The antibody in this series covers a patch on one face of an acyl-CoA thioesterase from the Bacteroidota/Chlorobiota group. At its center is a proline-rich loop near the enzyme's N-terminus, with polar, acidic and greasy residues close together. Strands flank the loop, adding aromatic and aliphatic surface, and short stretches of helix add acidic and amide side chains at the edge. Enzymes of this family cut acyl-CoA into a free fatty acid and coenzyme A.

Everything said here about structure or binding comes from computer predictions, and nothing was measured in a laboratory.

Target sequence: MVPKQYTPDYFPHWTEVSVRFNDMDSLSHVNNALFNSYFEEARIQVLQEIPEWIEDLERKRSFVLRKSTIEYLAPILYPDTLLIGSGLLRVDAARVYALQAVYSSNTNRLCSTAETMGVWFDLQAQRPTRIPASDVLSNYLLSSNPS

Starting antibody, VH and VL: VH: DVQLQESGPSLVKPSQTLSLTCSVTGDSIDSDPWSWIRKFPGNRLEYMGFVQYGGSAYYNPSLKSRISITRDTSKNQYYLDLNSVTTEDTATYYCANLKGDYWGQGTLVTVSA VL: DIVLTQSPATLSVTPGNSVSLSCRASQSIDYALHWYQQKSHESPRLLIKYTDELESGIPSRFSGSGSGTDFTLSINSVETEDFGMYFCQQALVLPYTFGGGTKLEIK

Co-folded model of the target and the binder:
Amino acid sequence: MVPKQYTPDYFPHWTEVSVRFNDMDSLSHVNNALFNSYFEEARIQVLQEIPEWIEDLERKRSFVLRKSTIEYLAPILYPDTLLIGSGLLRVDAARVYALQAVYSSNTNRLCSTAETMGVWFDLQAQRPTRIPASDVLSNYLLSSNPS
Amino acid sequence: DVQLQESGPSLVKPSQTLSLTCSVTGDSIDSDPWSWIRKFPGNRLEYMGFVQYGGSAYYNPSLKSRISITRDTSKNQYYLDLNSVTTEDTATYYCANLKGDYWGQGTLVTVSA
Amino acid sequence: DIVLTQSPATLSVTPGNSVSLSCRASQSIDYALHWYQQKSHESPRLLIKYTDELESGIPSRFSGSGSGTDFTLSINSVETEDFGMYFCQQALVLPYTFGGGTKLEIK
């Protein structure tokens, strides 16, 4: 049973990723390690849509992933086109919390979910730094009630 | 409250581009992507795609080679361009949010020589 | 794509009676089915999300049930304002797909 927080109308951002032949661990399914890469691509696309965050990236400030909880719910096969929903649960000073889901176009199934926590980090000073304020940030925040 | 209004030509010739605008008014647009849906004669509905606030879009694979959905946040408008239309593209076109709780009134577009 | 099949295509009813409309999915969509009403010359109106969650402002005579592949919209004691088209929509995956509709008309 797919929870409401993992259906398309819950997520404000969607990324399309093509499964590559080299993603497979064997002839039949994608290596679990690649799910982290798919989720990362989607998080990067969200970051690129927030101008103040792009500006900080040029100043050597960016997210460092601190924690990721990934559930593997169904296998992904080659070839396939994946749809990845992403949203921000909250932003607290230097910390950002995200929720993501991966769907297979072949099977129409939820294949994986991720809950992540990242820290906005000054890479030169090697310490956390405050996440830049942005007028568009609210467009990527998830509601506390998915309905 | 949110109100959506479609605008554009009601008649388009085959092989041309169908171009529509959705104007959004009100103060309750949340983080939902902005969508286009069409209803063919005979009551078949087709989800065409959406554009996200940041400008990236999702397109129904059945239309992917012909469709473009874009937006202008300063005007609070988003747009549909459908290239190389045929008479089979005759439909009522709706703008709506992804959640489906706000819809425009719809605009009938006829593709005819 | 997930195909939704609605039946019957047309349903004639006398006001005051109750009806049930069917929607079947070509594969399991769990509970991720929405119902819309569309009256003549109007845009679709969302009635029910996720099988059985009634939208704000929708009369309680509307209810939904089902899971997996078989779903039902029920209208208890149909009123004259209820006549029109009813569409189901799967909300599990993109692209969203819709059923072909059931026309509810006065007998």
């Amino acid at each position: 049973m797919v929870p409401k927080q993992y259906t398309p109308d819950y997520f404000p951002h969607w990324t399309e990723v093509s499964v590559r032949f080299n993603d497979m661990d064997s002839l039949s399914h994608v290596n679990n390690a690649l799910f982290n890469s798919y989720f990362e691509e989607a998080r990067i696309q969200v970051l690129q849509e927030i101008p103040e965050w792009i500006e900080d990236l040029e100043r050597k400030r960016s997210f460092v992933l601190r924690k990721s909880t990934i559930e593997y719910l169904a296998p992904i096969l080659y070839p396939d086109t994946l749809l990845i929903g992403s949203g921000l649960l909250r932003v607290d000073a230097a910390r950002v919390y995200a929720l993501q889901a991966v769907y297979s176009s072949n099977t129409n199934r939820l294949c994986s979910t991720a809950e992540t926590m990242g820290v906005w980090f000054d890479l030169q000073a090697q310490r956390p730094t405050r996440i830049p304020a942005s007028d568009v940030l609210s467009n990527y925040l998830l509601s506390s009630n998915p309905s | 409250d949110v109100q959506l209004q479609e605008s554009g030509p009601s008649l388009v010739k085959p092989s041309q581009t169908l171009s529509l605008t959705c104007s959004v008014t009100g103060d309750s647009i949340d983080s939902d992507p902005w969508s286009w849906i069409r209803k063919f004669p005979g009551n078949r509905l087709e989800y065409m795609g959406f554009v996200q606030y940041g400008g990236s879009a999702y397109y129904n694979p059945s239309l992917k080679s012909r469709i473009s959905i874009t937006r202008d946040t300063s005007k609070n408008q988003y747009y549909l361009d459908l290239n190389s239309v045929t008479t089979e593209d005759t439909a009522t076109y709706y703008c709506a949010n992804l959640k489906g709780d706000y819809w425009g009134q719809g605009t009938l577009v006829t593709v005819s020589a | 794509d997930i195909v939704l099949t609605q039946s019957p295509a047309t349903l004639s009813v006398t006001p005051g009676n109750s009806v049930s409309l069917s929607c079947r999915a070509s594969q399991s969509i769990d509970y991720a089915l929405h119902w819309y009403q569309q009256k003549s010359h109007e845009s679709p109106r969302l009635l029910i999300k996720y099988t059985d969650e009634l939208e704000s402002g929708i009369p309680s005579r509307f209810s939904g049930s089902g899971s997996g592949t078989d779903f039902t919209l029920s209208i208890n004691s149909v009123e004259t304002e209820d006549f029109g088209m009813y569409f189901c929509q799967q909300a599990l995956v993109l692209p969203y797909t819709f059923g072909g509709g059931t026309k509810l008309e006065i007998k």

Residues are numbered sequentially along each chain, not by an antibody scheme. In the starting model, VH lay over P12, H13, W14, L83 and the helical residues E49 and N139, while VL held the N-terminal stretch from M1 to D9, plus Y103 and N108. Each design below changed the parent sequence, meaning the best one so far, and replaced it only if predicted binding improved.

## Design 1: L to F at VL position 94

With the substitution L to F at position 94 of VL, predicted binding was much weaker, so the parent sequence stayed as it was. L94 sits in CDR-L3, where it packed against target residues P8 and W14. The model could not place F94 reliably. Both side chains are hydrophobic, so the likelier problem is size and shape: a rigid aromatic ring may not fit where the smaller leucine did.

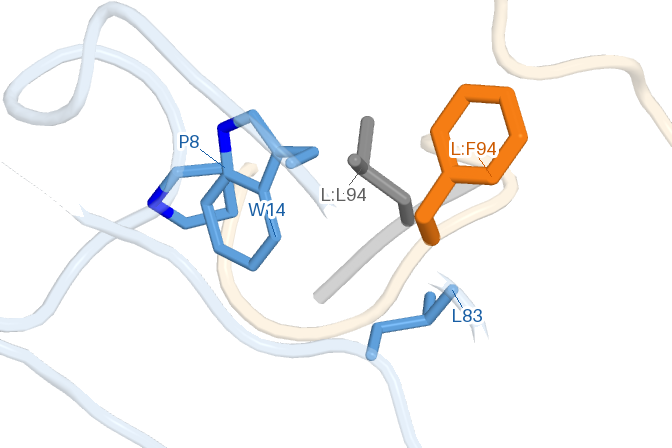
VL L94F, with the old side chain in gray, the new one in orange and target residues P8, W14 and L83 in blue. Only one of the repeated predictions is pictured each time, with dashes for its possible hydrogen bonds; only those that persist from model to model count as bonds in the text.

## Design 2: K to R at VH position 99, D to V at VL position 30

This pair, K to R at position 99 of VH and D to V at position 30 of VL, was predicted to impair binding severely, and it was not kept. VL D30, in CDR-L1, had packed on target M1 and V2 and hydrogen-bonded to the backbone of V2. Valine cannot make that side-chain hydrogen bond, which may have contributed. VH K99 had only grazed D9, and arginine keeps its positive charge. Neither new residue had a dependable position in the model, and the two effects cannot be separated.

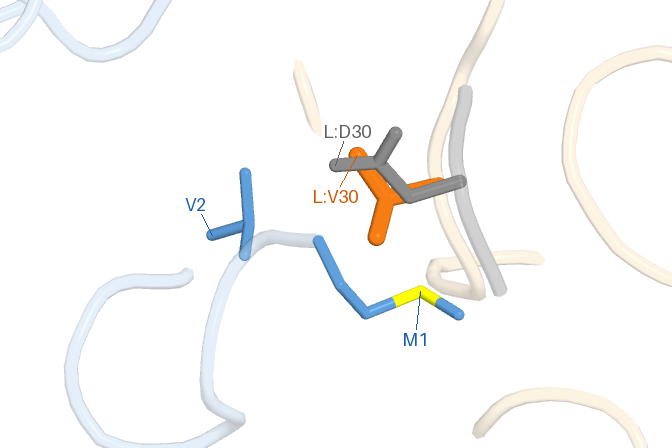
VL D30V beside target residues M1 and V2.

## Design 3: Q to Y at VH position 52, Y to I at VH position 53

Two neighbors in CDR-H2 changed together, Q to Y at position 52 and Y to I at position 53, and predicted binding was weaker. The parent sequence was retained. Q52 had packed on target H13 and hydrogen-bonded to the backbone of W14; Y52 packed on W14 but lost the hydrogen bond. I53 still met N139 and exchanged V136 for P12 and Y140. The backbone of VH D30 also gained a hydrogen bond to N139. The lost polar contact at position 52 is a plausible cause, though the pair was never split.

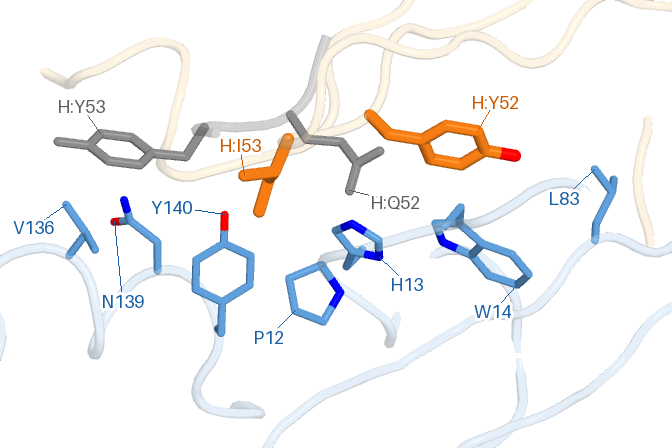
VH Q52Y and Y53I among target residues P12, H13, W14, L83, V136, N139 and Y140.

## Design 4: I to N at VH position 29, D to E at VL position 30

Combining I to N at position 29 of VH with D to E at position 30 of VL was predicted to improve binding, and both substitutions were carried forward. VL E30 kept what D30 had done: packing on target M1 and V2, and a hydrogen bond to the backbone of V2. Glutamate is one carbon longer but has the same charge. VH I29 had no steady contact, and N29 came only loosely near S138. VL V93 lost its packing on Y103. These contacts do not explain the gain, nor show which substitution produced it.

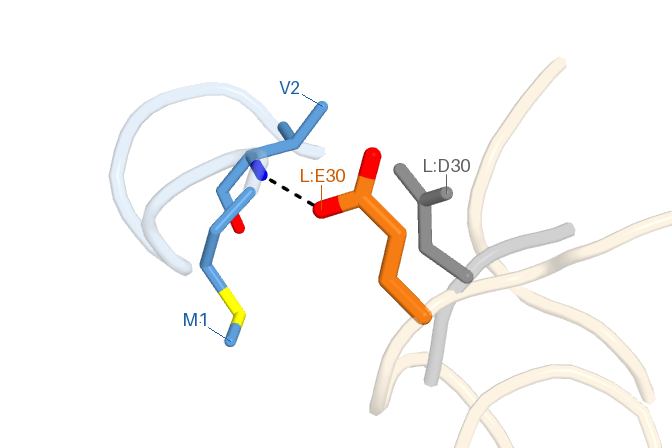
VL D30E beside target residues M1 and V2.

## Design 5: E to Q at VL position 30, Y to R at VL position 96

Changing E to Q at position 30 and Y to R at position 96, both in VL, was predicted to weaken binding, so neither was adopted. Q30 reproduced E30's contacts with target M1 and V2. At position 96, in CDR-L3, the parent tyrosine packed on P8 and hydrogen-bonded to the backbone of D9. R96 formed a salt bridge with D9 instead, but the packing on P8 was gone. Losing that aromatic surface may have cost more than the new charge pairing returned, although the double change leaves this open.

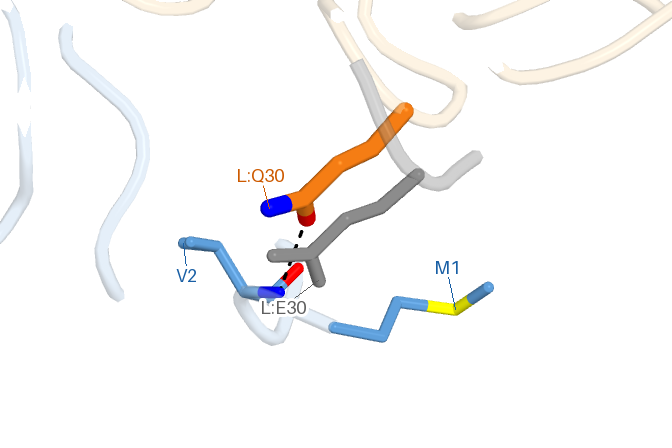
VL E30Q beside target residues M1 and V2.

## Design 6: P to R at VH position 33

A single substitution in CDR-H1, P to R at position 33 of VH, was predicted to make the antibody bind more tightly, and it joined the parent sequence. P33 had only packed on target P12. R33 kept that packing and added hydrogen bonds to the backbone of P8, D9, F11 and P12. Arginine is long and can form several hydrogen bonds at once, which probably suits this loop. VL V93 regained Y103, while VL E30 lost its contacts with M1 and V2, so the net gain came despite a loss elsewhere.

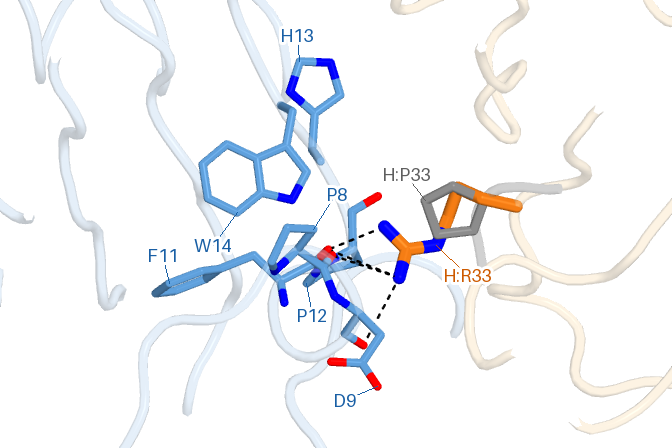
VH P33R among target residues P8, D9, F11, P12, H13 and W14.

## Design 7: G to Y at VH position 100, A to I at VL position 91

For G to Y at position 100 of VH with A to I at position 91 of VL, predicted binding was far weaker, and the parent sequence stood. Position 100, in CDR-H3, had no steady target contact before or after. A91, in CDR-L3, had lightly touched target T7 and P8; I91 packed on T7. VL Y50, E53 and Y96 gained contacts too, but VH R33 no longer packed on P12. Added bulk may have disturbed the fit, though the contacts alone do not account for so large a drop.

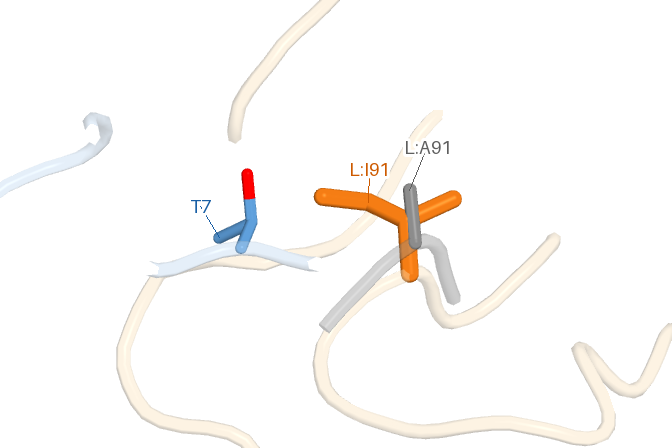
VL A91I beside target residue T7.

## Design 8: S to P at VH position 56

Substituting P for S at position 56 of VH, in CDR-H2, was predicted to weaken binding, and the serine was kept. S56 had been lightly in contact with target H13 and E49, while P56 had no steady contact. Proline lacks serine's hydroxyl, a likely disadvantage beside polar residues. VH R33 also lost its hydrogen bond to the backbone of P8, and VH Q52 its packing on H13. New contacts from VH Y53, G55 and K99 to N139, E49 and S147 did not rescue the prediction.

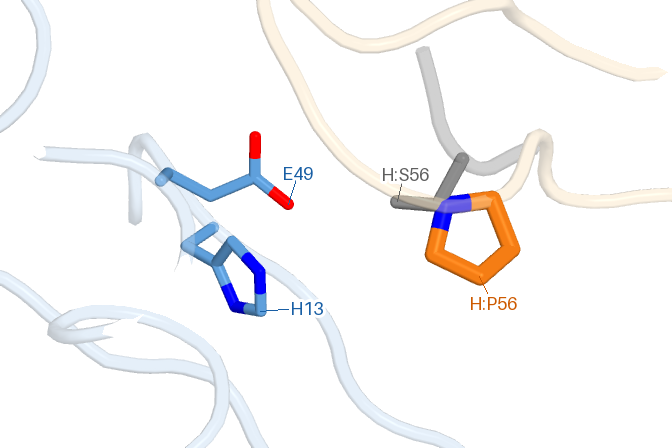
VH S56P beside target residues H13 and E49.

## Design 9: L to F at VH position 98

With L to F at position 98 of VH, predicted binding was essentially unchanged, so the parent sequence kept its leucine. L98, in CDR-H3, had touched target P8 and D9 only lightly; F98 packed on both, and VL Y31 gained packing on M1. More contact brought no predicted benefit. Both residues are hydrophobic, and this spot seems to tolerate either.

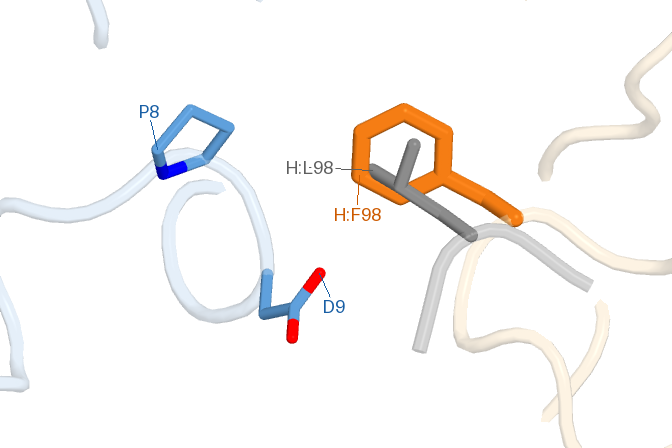
VH L98F beside target residues P8 and D9.

## Design 10: T to A at VL position 51, A to I at VL position 91

The VL pair T to A at position 51 and A to I at position 91 was predicted to bind more weakly and was set aside. Position 51, in CDR-L2, had no steady target contact with either residue. I91 again packed on target T7, where A91 had only brushed T7 and P8. Isoleucine's extra bulk may be unwelcome here, but it was never tested alone.

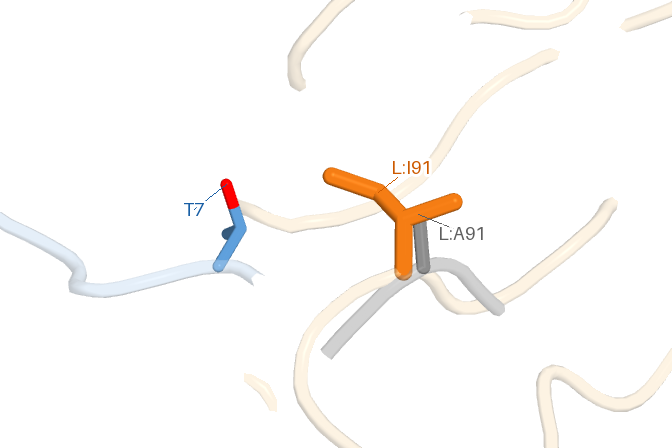
VL A91I beside target residue T7, here combined with T51A.

## Design 11: D to Y at VH position 30, Y to F at VL position 31

Together, D to Y at position 30 of VH and Y to F at position 31 of VL gave stronger predicted binding, and both entered the parent sequence. VH D30 had lightly touched target N139, and Y30 made no steady contact. VL F31 stayed near Q5, just as Y31 had, without the hydroxyl. Nearby, VH Y53 gained packing on P12 but lost V136, and VH Q52 lost H13. The contacts do not reveal why the pair helped, or which half mattered.

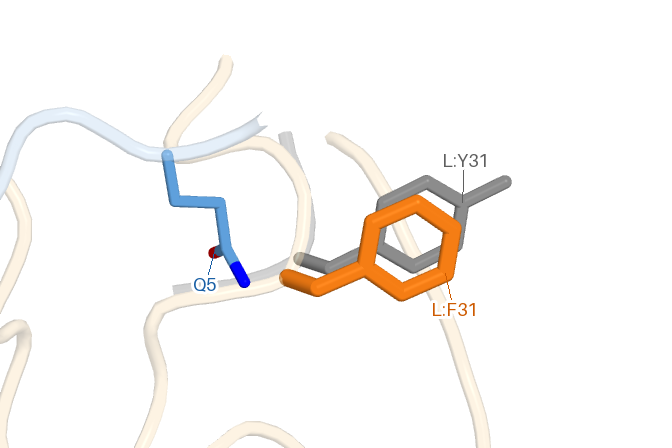
VL Y31F beside target residue Q5.

## Design 12: R to N at VH position 33, A to H at VL position 91

Replacing R with N at position 33 of VH and A with H at position 91 of VL was predicted to impair binding badly, and the parent sequence was unchanged. N33 kept hydrogen bonds to the backbone of target F11 and P12 but lost those to P8 and D9, along with its packing on P12. Asparagine is shorter and uncharged, so reduced reach is a reasonable explanation. H91 touched T7, P8 and D9 only lightly, and its share of the loss is unknown.

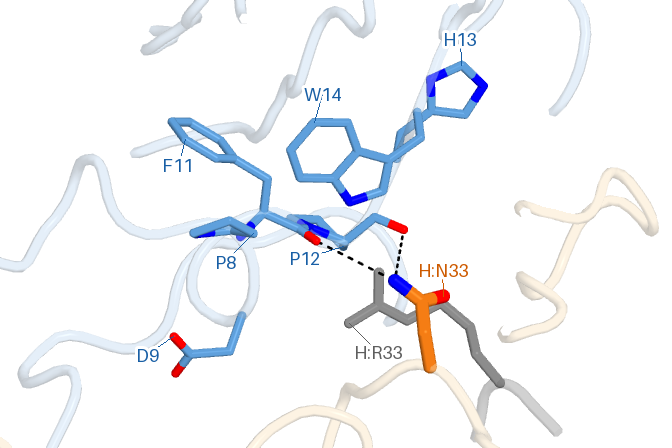
VH R33N among target residues P8, D9, F11, P12, H13 and W14.

## Design 13: R to D at VH position 33, F to V at VL position 31

Another pair, R to D at position 33 of VH and F to V at position 31 of VL, made predicted binding much weaker and was dropped. The model settled on no trustworthy position for either new residue. Aspartate is short and reverses arginine's charge, a poor replacement close to target D9. Valine also removes the ring that had sat near Q5, so part of the loss could lie there.

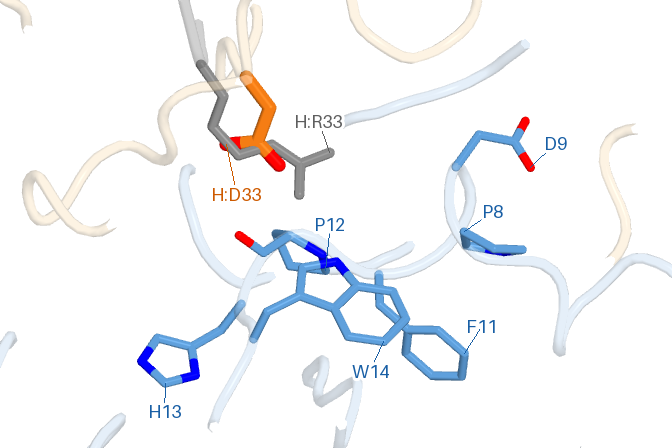
VH R33D among target residues P8, D9, F11, P12, H13 and W14.

## Design 14: Y to N at VH position 53, L to V at VH position 98

Two VH substitutions, Y to N at position 53 and L to V at position 98, were predicted to weaken binding, and the parent sequence held. Y53 had packed on target P12 and N139; N53 kept only N139. V98 packed on D9, while VH R33 lost its hydrogen bond to the backbone of P12. Asparagine offers less surface than tyrosine's ring to cover P12, a likely contributor, though V98 may also have played a part.

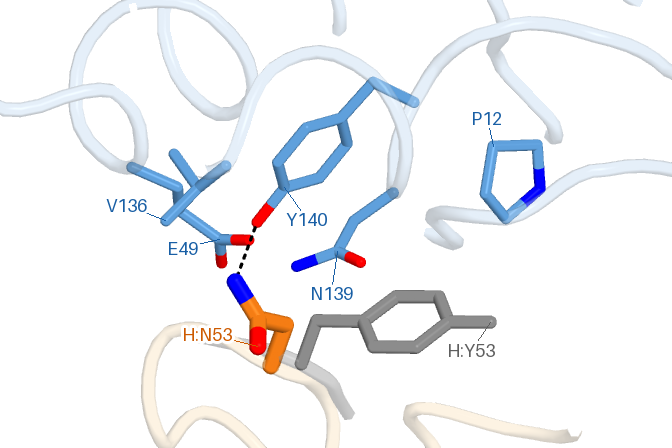
VH Y53N among target residues P12, E49, V136, N139 and Y140.

## Design 15: G to S at VH position 54, L to Q at VL position 94

Predicted binding fell sharply with G to S at position 54 of VH and L to Q at position 94 of VL, and neither was retained. VL L94 had been packing on target P8, and VH G54 lay lightly against E49 and Y140. Neither replacement could be positioned with confidence. Glutamine puts a polar group where a greasy side chain had met proline, which may explain some of the loss.

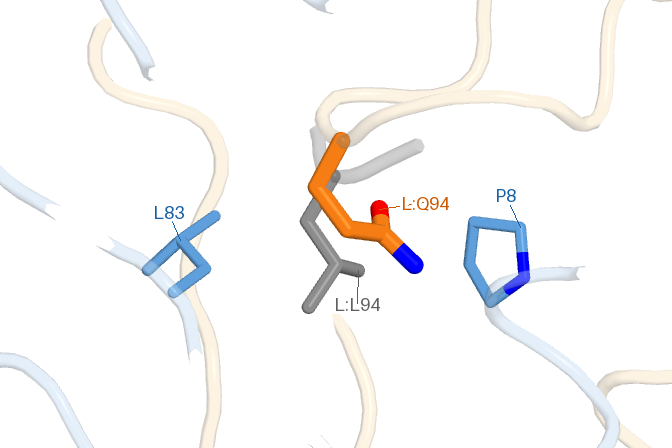
VL L94Q beside target residues P8 and L83.

## Design 16: Y to Q at VH position 58, Y to L at VL position 50

Removing two tyrosines, Y to Q at position 58 of VH and Y to L at position 50 of VL, was predicted to weaken binding greatly, so both tyrosines stayed. VH Y58 had packed on target L83, and VL Y50 had hydrogen-bonded to T7. Glutamine is a poorer hydrophobic partner for leucine, and leucine cannot form a side-chain hydrogen bond. Either loss could matter; the new contacts could not be modelled reliably.

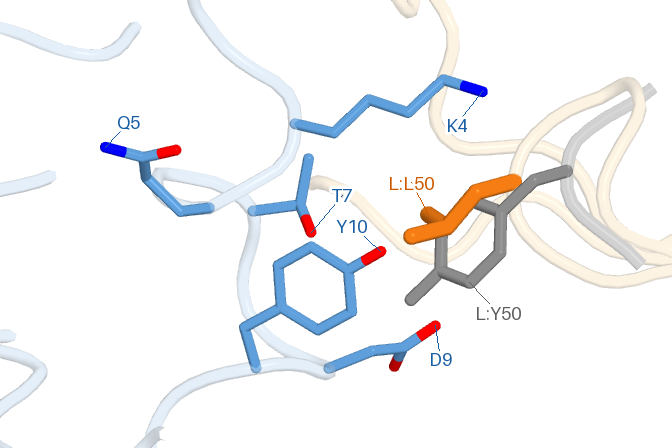
VL Y50L among target residues K4, Q5, T7, D9 and Y10.

## The final sequence

The best design was the parent sequence left by design 11. It differs from the start by I29N, D30Y and P33R in VH and by D30E and Y31F in VL, and its predicted binding is far stronger than the starting antibody's.

Final antibody, VH and VL: VH: DVQLQESGPSLVKPSQTLSLTCSVTGDSNYSDRWSWIRKFPGNRLEYMGFVQYGGSAYYNPSLKSRISITRDTSKNQYYLDLNSVTTEDTATYYCANLKGDYWGQGTLVTVSA VL: DIVLTQSPATLSVTPGNSVSLSCRASQSIEFALHWYQQKSHESPRLLIKYTDELESGIPSRFSGSGSGTDFTLSINSVETEDFGMYFCQQALVLPYTFGGGTKLEIK

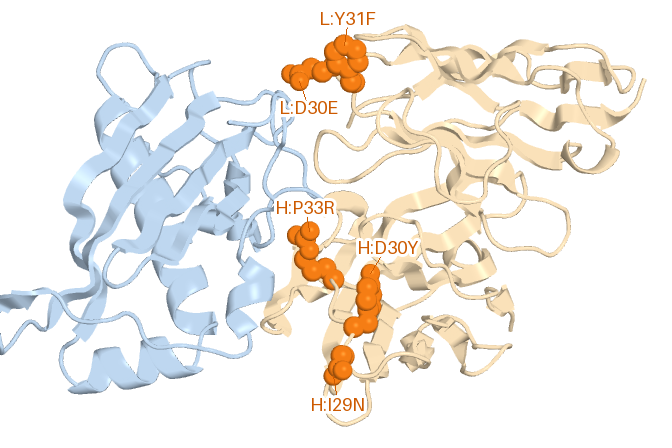
The final complex, with the target in pale blue, the antibody in pale orange and the side chains that differ from the start as orange spheres.

## What this target wants from a binder

The clearest lesson concerns VH position 33, beside the P8 to P12 loop. The predictions favor a long, positively charged arginine that hydrogen-bonds to the loop's backbone and packs on P12. Proline was weaker in a direct comparison; asparagine and aspartate fared much worse, though each came with a second substitution.

At VL position 94, the predictions favor leucine against P8. Phenylalanine failed alone and glutamine failed in a pair, so avoid both a bulky ring and a polar group there. Serine is preferred over proline at VH position 56, while VH position 98 accepts leucine or phenylalanine.

Other advice is more tentative because the substitutions came in pairs. Keep tyrosine at VH positions 53 and 58, facing P12, N139 and L83, and at VL positions 50 and 96, near T7, P8 and D9. Keep glutamine at VH position 52, by W14, and a small alanine at VL position 91. At VL position 30, glutamate appeared in a successful pair, while valine and glutamine appeared in weaker ones. Above all, the predictions favor preserving close packing on the prolines and hydrogen bonds to the loop, since extra contacts alone did not reliably help.